The target is a TNase-like domain-containing protein from an unclassified member of Candidatus Bathyarchaeota, and the sequence used here may be just one domain of it. The site spans several strands, part of a helix and the neighbouring loops.

Target sequence: MSMKKATPVEIMDGKSFRLRTDAIIILDGVEAPDKSTPAGQKARNKLAELVLNKKVEYETTQWTSMGQTKAVVTLEGVNINEKMNEFLASL

The binder is an antibody Fv, which starts as: VH: EVQLVQSGAEVKKPGASVKVSCKASGYTSTGNVSHWVRQAPGQGLEWIGGIDRNNGVAFYRRKFQGRVTMTADTSTSTVYMELSSLRSEDTAVYYCARFHRKLLALDYWGQGTLVTVSS VL: DVQVTQSPSSLSASVGDRVTITCRSSESLEDSEGYNALSWYLHKPGKAPQLLIYEASTRASGVPDRFSGSGSGTDFTLTISSLQPEDFATYYCQQGWDTPWTFGQGTKVEIK

Here is the predicted structure of the unmutated complex.
């Protein structure tokens, strides 16, 4: 499947963001703490630092039963799923 | 009707800080991001950064990183931009504007705040 | 960074003239859904900028239909079909594709 290009316009939590179309993209393989916790806030803030309002590429790996997209997300060749896992491991 | 009302003009000396406010009225706070754009005399428009007033996440143009801080007060529907270590080249009209996530555009603008930095 | 460049930097025109301003982006502003993240603004001294066009060609609410936008990808145009006295201003294009968001240098439209 070819990569799609889009700009995240809202970060939902440490593993998911929203596109202009209201589609939710979930970083496949990333397990973020609940956004209401301090660690979850740090994770959300980190994902925002990496991708918010920046063009990303994503490739769908799975669809959820609720119609959300799980994906591998890259920005300028950098794997964002891996960057988030590195960050989460350092908490 | 959406309106963005900014604080009044400021005169500052080099090295000081300025804090400009932007109060939103006439709409709900759902999904709103406030951006800041400035225009120095005789120059074009320059984006500074923005803040999502719902979750408090701010993002800044690299040029201003370390000198700018944006904060939001949801109880008053007001965002603030503070620029420190002012220089004469920071003399400009500073605008706040609403970023519309679906349009990817700045659809409502404040009236602007003139900040003059003079020695 | 994504750069946008306007042409011309200034022009002189009379009321009733057709005016065309171009904006060229250093990379495509089109997403995978075909949305072009290119906006046009009108700016008069002492007033706030005003959104005219978004998504390259869609007029913002309340904008007269003499203003039209066209183009996709890297090349965009703002057209004023019949210039009115209130249209003498500086016009900016702006890309909303990738931060830092950048504006063109502006096009000043002056009375001849």
């Amino acid at each position: 499947m070819s990569m799609k290009k889009a700009t995240p316009v809202e970060i939902m939590d440490g593993k998911s963001f929203r596109l202009r179309t209201d589609a939710i993209i979930i970083l496949d393989g990333v397990e973020a703490p609940d956004k209401s916790t301090p660690a979850g806030q740090k994770a959300r803030n980190k994902l925002a630092e990496l991708v918010l309002n920046k063009k990303v590429e994503y490739e769908t790996t799975q669809w959820t039963s609720m119609g959300q997209t799980k994906a591998v997300v890259t920005l300028e060749g950098v794997n964002i799923n891996e960057k988030m896992n590195e960050f989460l491991a350092s908490l | 009707e959406v309106q963005l009302v900014q604080s009044g003009a400021e005169v500052k000396k080099p090295g000081a800080s300025v804090k400009v406010s932007c109060k939103a009225s006439g709409y709900t706070s759902t999904g709103n991001v406030s951006h800041w754009v400035r225009q120095a005399p005789g120059q074009g428009l320059e984006w500074i950064g923005g803040i999502d007033r719902n979750n408090g996440v701010a993002f800044y143009r690299r040029k201003f990183q370390g000198r700018v801080t944006m904060t939001a007060d949801t109880s008053t529907s007001t965002v603030y931009m503070e620029l420190s270590s002012l220089r004469s080249e920071d003399t400009a009209v500073y605008y706040c504007a609403r970023f519309h996530r679906k349009l990817l555009a700045l659809d409502y603008w404040g009236q602007g705040t003139l900040v003059t930095v003079s020695s | 960074d994504v750069q946008v460049t306007q042409s011309p930097s200034s022009l002189s025109a009379s009321v009733g003239d057709r005016v065309t301003i171009t904006c060229r982006s250093s990379e495509s502003l089109e997403d995978s859904e075909g949305y072009n993240a290119l906006s046009w603004y009108l700016h008069k001294p002492g007033k706030a900028p005003q959104l005219l066009i978004y998504e390259a060609s869609t007029r913002a609410s309340g904008v007269p239909d003499r203003f039209s936008g066209s183009g996709s990808g890297t090349d965009f145009t703002l057209t004023i079909s019949s210039l009115q006295p209130e249209d003498f201003a500086t016009y900016y294009c702006q890309q909303g594709w990738d931060t830092p968001w950048t504006f063109g240098q502006g096009t000043k439209v002056e009375i001849k």

Binder residues are marked HC (heavy chain) or LC (light chain), and unmarked residues belong to the target. Numbering runs sequentially along each chain, with no antibody scheme applied. Every structure and outcome here is computed, and none is measured. Each mutant is built on and compared with the template, meaning the best design so far.

## Mutant 1: LC position 35

What does LC Y35K do in CDR-L1?

Prediction: The mutant is less likely to bind, by the model. LC Tyr35 lies against target Arg20, whereas the lysine version has no reliable placement. Aromatic rings suit arginine's flat charged group, so trading the ring for another positive charge plausibly hurts.

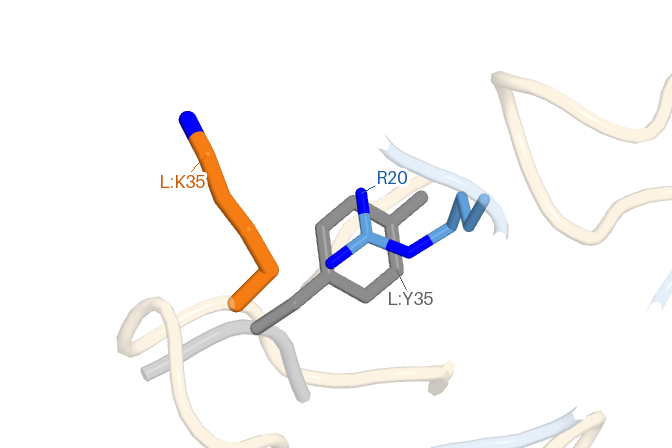
LC Y35K is shown beside target Arg20, with the old side chain gray, the new one orange and the target blue. The close-ups each come from a single predicted structure, whose polar contacts are dashed; some don't hold up in repeat predictions, and the text doesn't count them.

## Mutant 2: LC position 98

How does LC D98W fare in CDR-L3?

Prediction: Predicted affinity falls. LC Asp98 rests against target Lys54 and Lys55 and hydrogen-bonds to the Lys55 backbone, though it also sits near the like-charged Glu76. The mutant's binding mode is uncertain, but a bulky neutral ring may suit these lysines less than a small acid does.

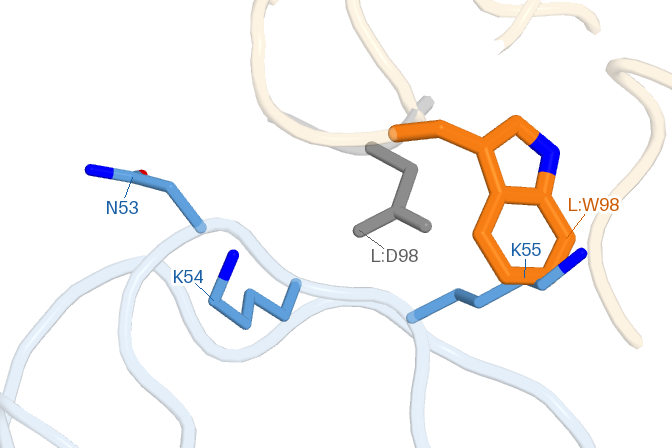
LC D98W is overlaid on the template's pose near target Asn53, Lys54 and Lys55.

## Mutant 3: Three loops

What follows from combining HC R101N, LC Y35I and LC T99D?

Prediction: The result is a predicted loss. In the template, HC Arg101 touches target Val9, LC Tyr35 meets Arg20, and LC Thr99 hydrogen-bonds with Asn53 and Lys54. The model cannot place the mutant with confidence, so no single edit can be blamed.

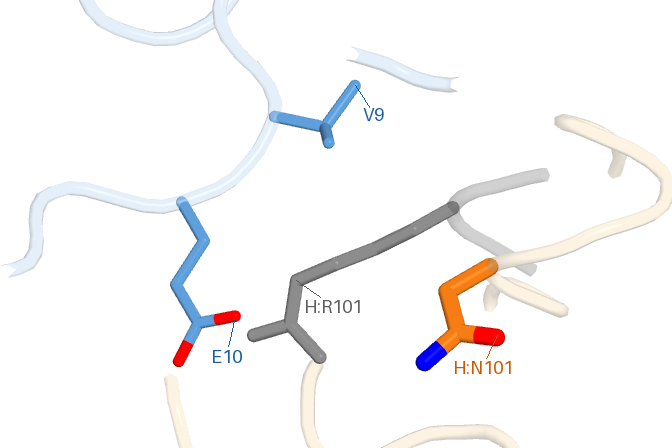
HC R101N is overlaid on the template's pose beside target Val9 and Glu10.

## Mutant 4: HC positions 55 and 102

What happens with HC N55I and HC K102R?

Prediction: Predicted affinity rises sharply. In CDR-H2, HC Asn55 only grazes target Arg44, while isoleucine settles against it. In CDR-H3, HC Arg102 keeps the salt bridge that lysine makes to Asp22. Elsewhere, HC His35 gains a hydrogen bond to Asn53, HC Asp52 meets Leu52, and HC Val57 meets Asn45.

A nonpolar side chain against the hydrocarbon stem of Arg44 may seat the heavy chain better on the helix, though the edits' effects cannot be separated here. Both enter the template.

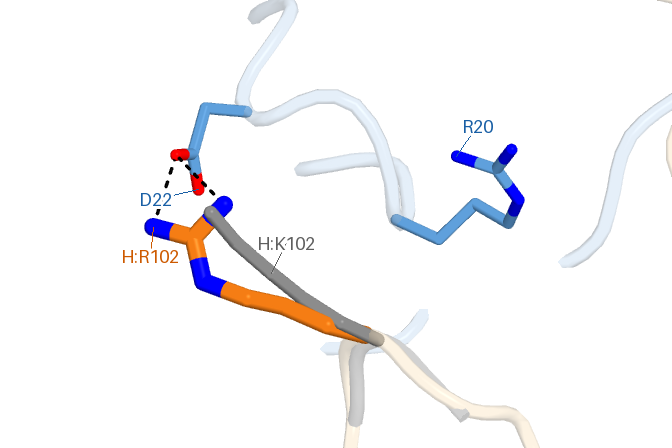
HC K102R is shown with target Arg20 and Asp22.

## Mutant 5: LC positions 97 and 99

How does CDR-L3 respond to LC W97N with LC T99I?

Prediction: By the model, binding becomes less likely. LC Trp97 spreads across target Lys5, Ala6 and Lys55. Asparagine covers only Lys55, although the backbone hydrogen bond to Thr7 survives. LC Ile99 keeps its backbone pairing with Asn53 but lacks a hydroxyl and loses the hydrogen bond to Lys54. LC Ser32 also loses its backbone pairing with Lys5.

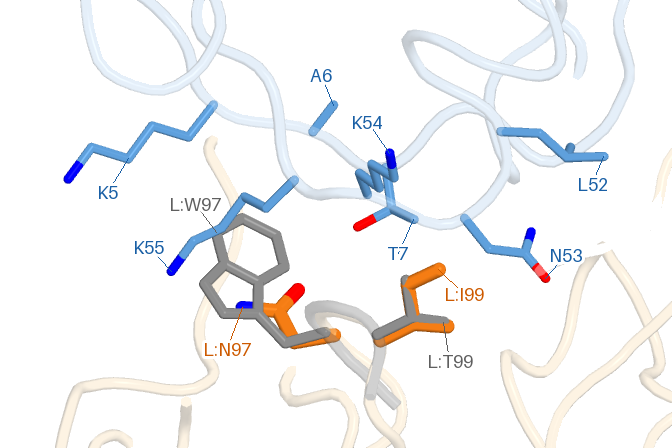
LC W97N and LC T99I appear with target Lys5 to Thr7 and Leu52 to Lys55.

## Mutant 6: HC position 33

What does HC V33I change in CDR-H1?

Prediction: It brings a predicted gain. HC Val33 hardly reaches target Leu52 and Asn53, but isoleucine, one carbon larger, rests against Leu52. HC Phe99 also picks up contact with Val9. The likely benefit is a closer fit between nonpolar side chains, and the edit is carried forward.

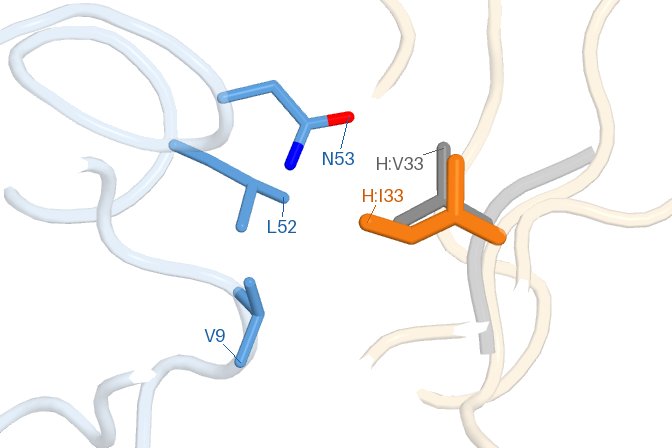
HC V33I is shown with target Val9, Leu52 and Asn53.

## Mutant 7: The HC loops

Where do HC I33F, HC F59L and HC R101Q lead?

Prediction: Predicted affinity falls steeply. In the template, HC Ile33 and HC Phe59 share target Leu52, while HC Arg101 touches Val9 and pairs with Asp22, close to the like-charged Arg18. Reshaping both partners of Leu52 could spoil the fit, but no dependable structure is available to check this.

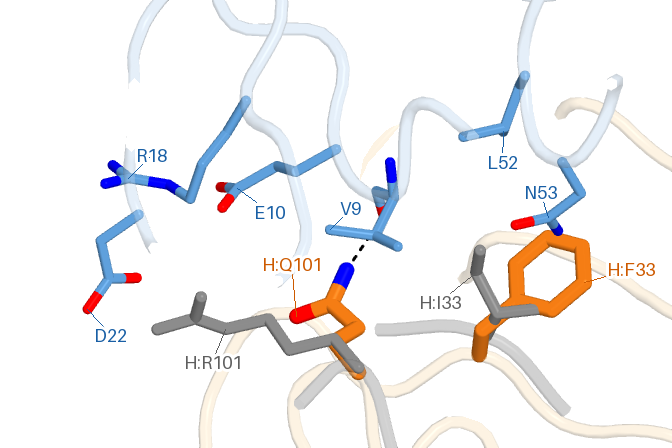
HC R101Q and HC I33F appear with target residues including Val9, Arg18, Asp22 and Leu52.

## Mutant 8: HC 102 and LC 98

What comes of HC R102Y together with LC D98S?

Prediction: The pair gives a large predicted loss. HC Tyr102 contacts target Arg20 and Asp22, but a hydrogen bond replaces the Asp22 salt bridge. LC Ser98 keeps the Lys54 and Lys55 contacts and removes the like charge near Glu76. HC Phe59 and LC Thr99 lose contacts with Asn53, while HC Arg101 gains a salt bridge to Glu10. Losing the charge pair at Asp22 is one plausible cause.

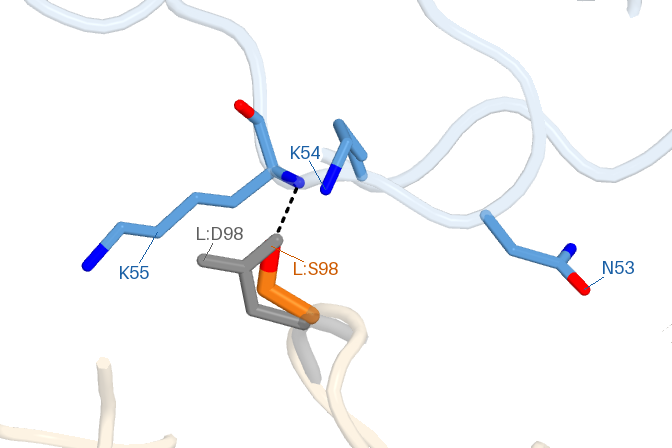
LC D98S is shown with target Asn53, Lys54 and Lys55.

## Mutant 9: HC position 55

How does HC I55W fare against the target's helix?

Prediction: The model makes this mutant less likely to bind. Isoleucine and tryptophan both lie against target Arg44, so the contacts do not explain the difference. A compact side chain may simply fit more easily.

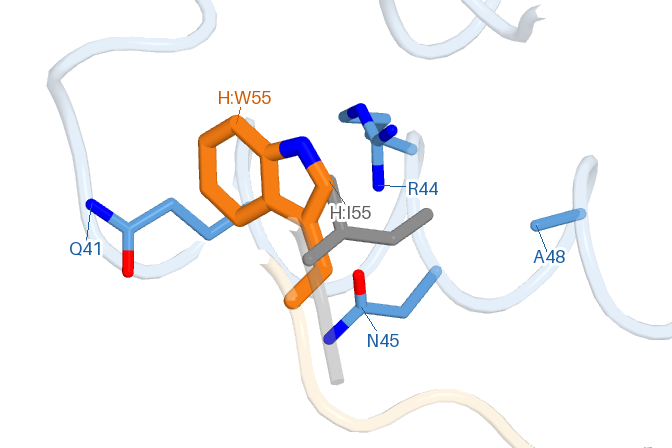
HC I55W is shown with target Gln41, Arg44, Asn45 and Ala48.

## Mutant 10: Two tryptophans

What is the effect of LC W97Q and LC W101L?

Prediction: Predicted affinity falls a long way. LC Gln97 hydrogen-bonds to target Lys55 but gives up Lys5 and Ala6, and LC Leu101 scarcely reaches Asn53, which tryptophan contacts. The light chain gains backbone hydrogen bonds elsewhere, yet HC Phe59 leaves Leu52 and Asn53, and HC Phe99 leaves Val9. The added polar bonds apparently cannot replace the lost aromatic contacts.

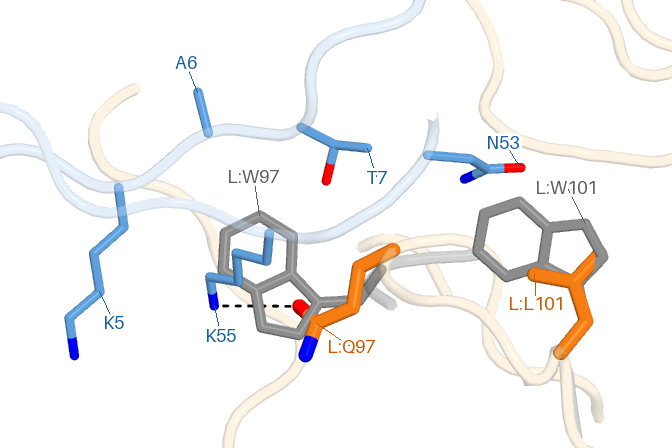
LC W97Q and LC W101L appear with target Lys5, Ala6, Thr7, Asn53 and Lys55.

## Mutant 11: HC 55 and LC 33

What happens when HC I55N accompanies LC E33L?

Prediction: Binding is far less likely, by the model. The first edit removes the isoleucine lying against target Arg44, and the second removes an acid at the fringe of Lys4 and Thr21. No trustworthy pose emerges. The result fits a role for HC Ile55, although the LC edit may contribute.

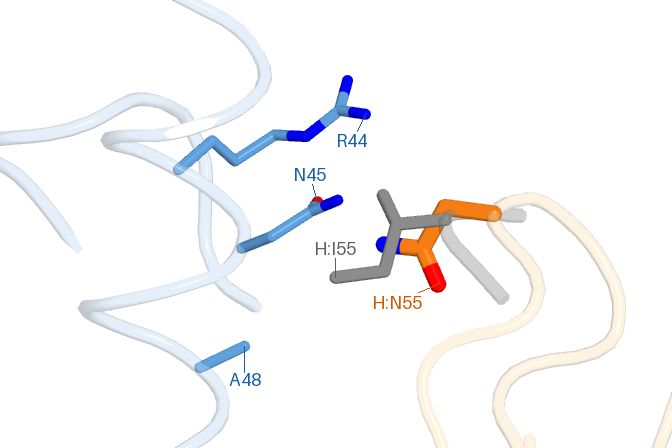
HC I55N is overlaid on the template's pose near target Arg44, Asn45 and Ala48.

## Mutant 12: LC position 35 revisited

What does LC Y35I do alone?

Prediction: It causes a large predicted loss. Isoleucine still touches target Arg20, and LC Glu55 gains a salt bridge to that residue, but LC Ser32 loses its backbone pairing with Lys5. This suggests that tyrosine offers more than nonpolar contact, perhaps holding CDR-L1 in line with the target strand.

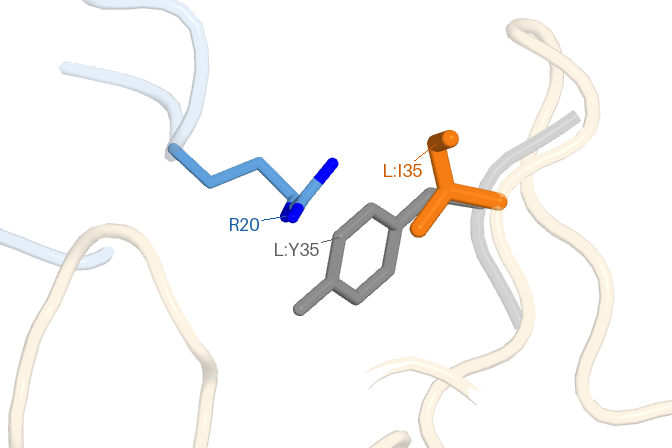
LC Y35I is shown beside target Arg20.

## Mutant 13: LC positions 35 and 96

How do LC Y35Q and LC G96N fare together?

Prediction: Predicted affinity falls. LC Gln35 keeps contact with target Arg20 and adds Thr21. LC Asn96 hydrogen-bonds to Arg20, where glycine merely brushes Thr7. Despite other new contacts, HC Ile33 and HC Phe59 both leave Leu52, and HC His35 loses its bond to Asn53. Gains on one side of the site seem to cost the other.

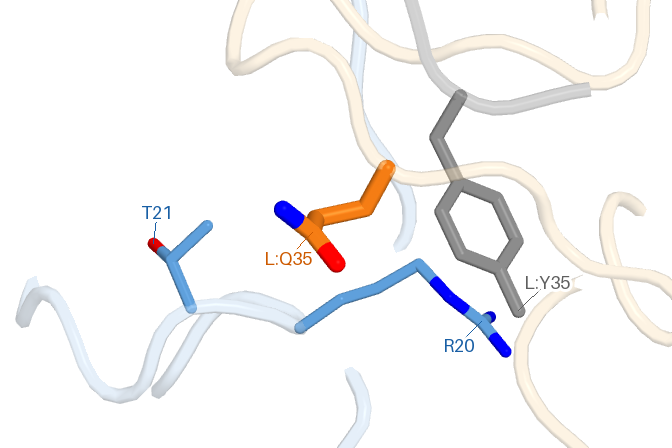
LC Y35Q is shown with target Arg20 and Thr21.

## Mutant 14: HC 32, LC 35 and LC 99

What results from HC N32P, LC Y35I and LC T99A?

Prediction: The predicted loss is large. HC Asn32 only skims target Glu10, and proline makes no consistent contact. LC Ile35 stays against Arg20, while LC Ala99 retains just the backbone pairing with Asn53. Since LC Y35I gives a large predicted loss alone, it could account for this one.

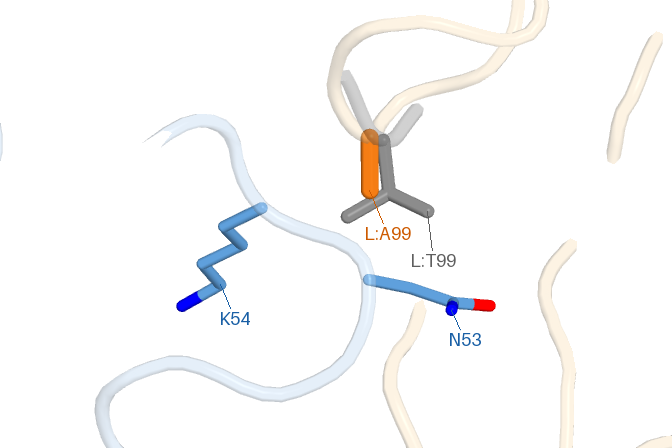
LC T99A is shown with target Asn53 and Lys54.

## Mutant 15: CDR-H3 and CDR-L3

What results from HC R101D, LC T99A and LC W101F?

Prediction: The mutant is more likely to bind, by the model. HC Asp101 keeps the contact with target Val9 and gives up the Asp22 salt bridge, but turns a like-charge encounter with Arg18 into a salt bridge. LC Ala99 loses the Lys54 hydrogen bond while keeping its backbone pairing with Asn53, and LC Phe101 keeps a ring against Asn53. HC Arg102 now sits near Arg18, and HC Phe99 leaves Val9.

Better charge matching is a reasonable explanation, though no edit is tested alone. All three join the template.

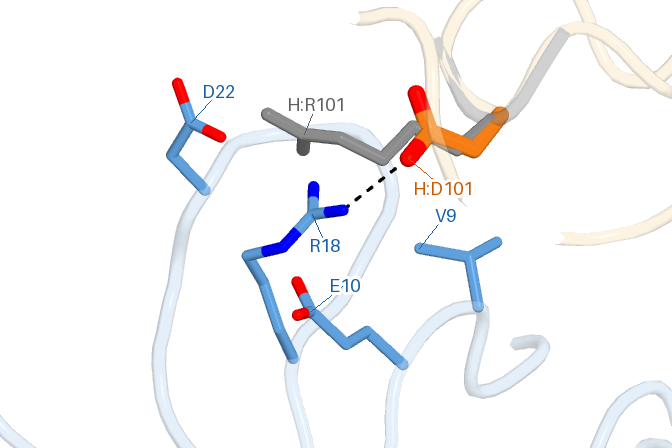
HC R101D is shown with target Val9, Glu10, Arg18 and Asp22.

## Mutant 16: HC 33 and LC 97

Where do HC I33R and LC W97Q take the design?

Prediction: Predicted affinity falls sharply, and the antibody docks differently. HC Arg33 contacts target Lys54 and pairs with Glu76, abandoning Leu52. LC Gln97 offers only a hydrogen bond to Lys55 in place of tryptophan's broad coverage. The two nonpolar side chains may help set the template's orientation.

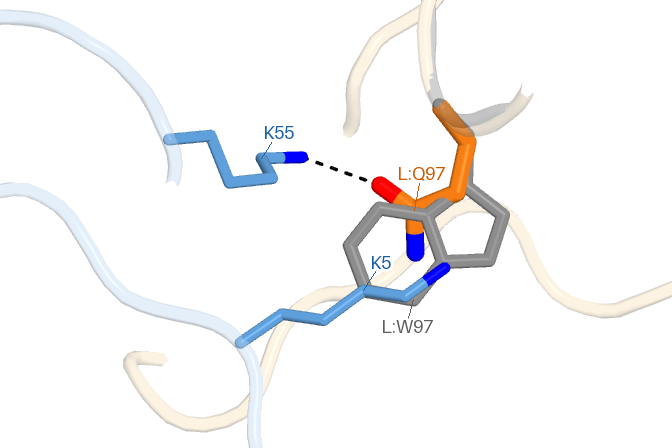
LC W97Q appears near target Lys5 and Lys55, with the template overlaid on the new pose.

## Mutant 17: HC 104, LC 35 and LC 98

What do HC L104E, LC Y35R and LC D98E do together?

Prediction: By the model, the mutant is much less likely to bind. HC Glu104 adds a salt bridge to target Arg20, which leucine only touches, but LC Arg35 puts a positive charge beside the same residue. LC Glu98 loses aspartate's hydrogen bond to the Lys55 backbone. The antibody shifts, separating LC Glu27 from Lys55 and loosening LC Ser32 from Lys4 and Lys5. These costs seem to outweigh the new charge pair.

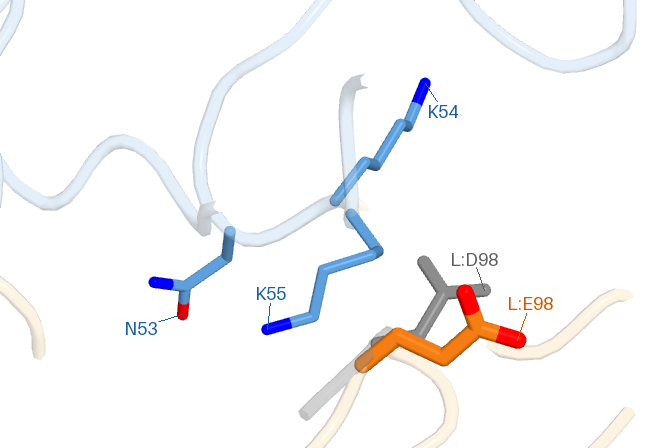
LC D98E is shown with target Asn53, Lys54 and Lys55.

## What this target wants

The best design is mutant 15, which carries HC V33I, N55I, R101D and K102R with LC T99A and W101F. It shows a large predicted gain over the start, and its interface is modelled with confidence.

Final sequence: VH: EVQLVQSGAEVKKPGASVKVSCKASGYTSTGNISHWVRQAPGQGLEWIGGIDRNIGVAFYRRKFQGRVTMTADTSTSTVYMELSSLRSEDTAVYYCARFHDRLLALDYWGQGTLVTVSS VL: DVQVTQSPSSLSASVGDRVTITCRSSESLEDSEGYNALSWYLHKPGKAPQLLIYEASTRASGVPDRFSGSGSGTDFTLTISSLQPEDFATYYCQQGWDAPFTFGQGTKVEIK

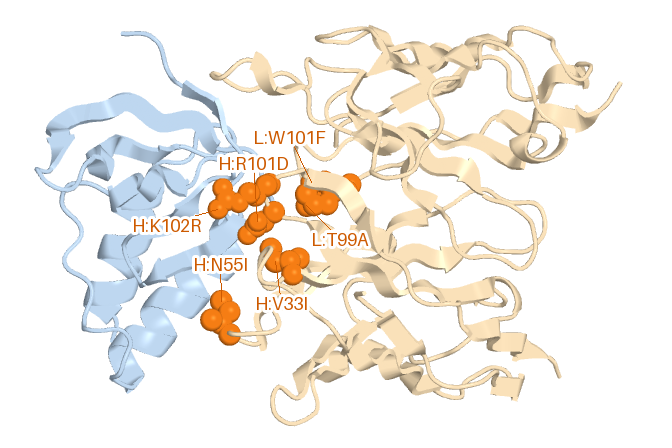
The final complex is shown with the target pale blue, the binder pale orange and side chains that differ from the start as orange spheres.

On the heavy chain, the predictions favor medium-sized nonpolar side chains at two spots: HC Ile33 on target Leu52 and HC Ile55 on Arg44. HC Phe59 also covers Leu52, HC Val57 lies along the helix, and HC His35 hydrogen-bonds to Asn53. In CDR-H3 they favor complementary charges, with HC Asp101 facing Arg18 and HC Arg102 facing Asp22, although each arrives alongside other edits.

On the light chain, they favor aromatic rings: LC Tyr35, which shares target Arg20 with HC Leu104, LC Trp97 across Lys5, Ala6 and Lys55, and LC Phe101 on Asn53. The acids LC Glu27 and LC Asp98 meet Lys55. LC Ser32 and LC Ala99 pair with the target backbone, and the latter appears to need only a small side chain.

The predictions argue against replacing LC Tyr35 or putting tryptophan at HC 55 or LC 98. Less directly, the combined edits count against polar replacements for LC Trp97, large residues at HC 33 and losing the charge at HC 102. In these models, an extra hydrogen bond or salt bridge does not pay off when the hold on Leu52 or the Lys5 backbone is lost.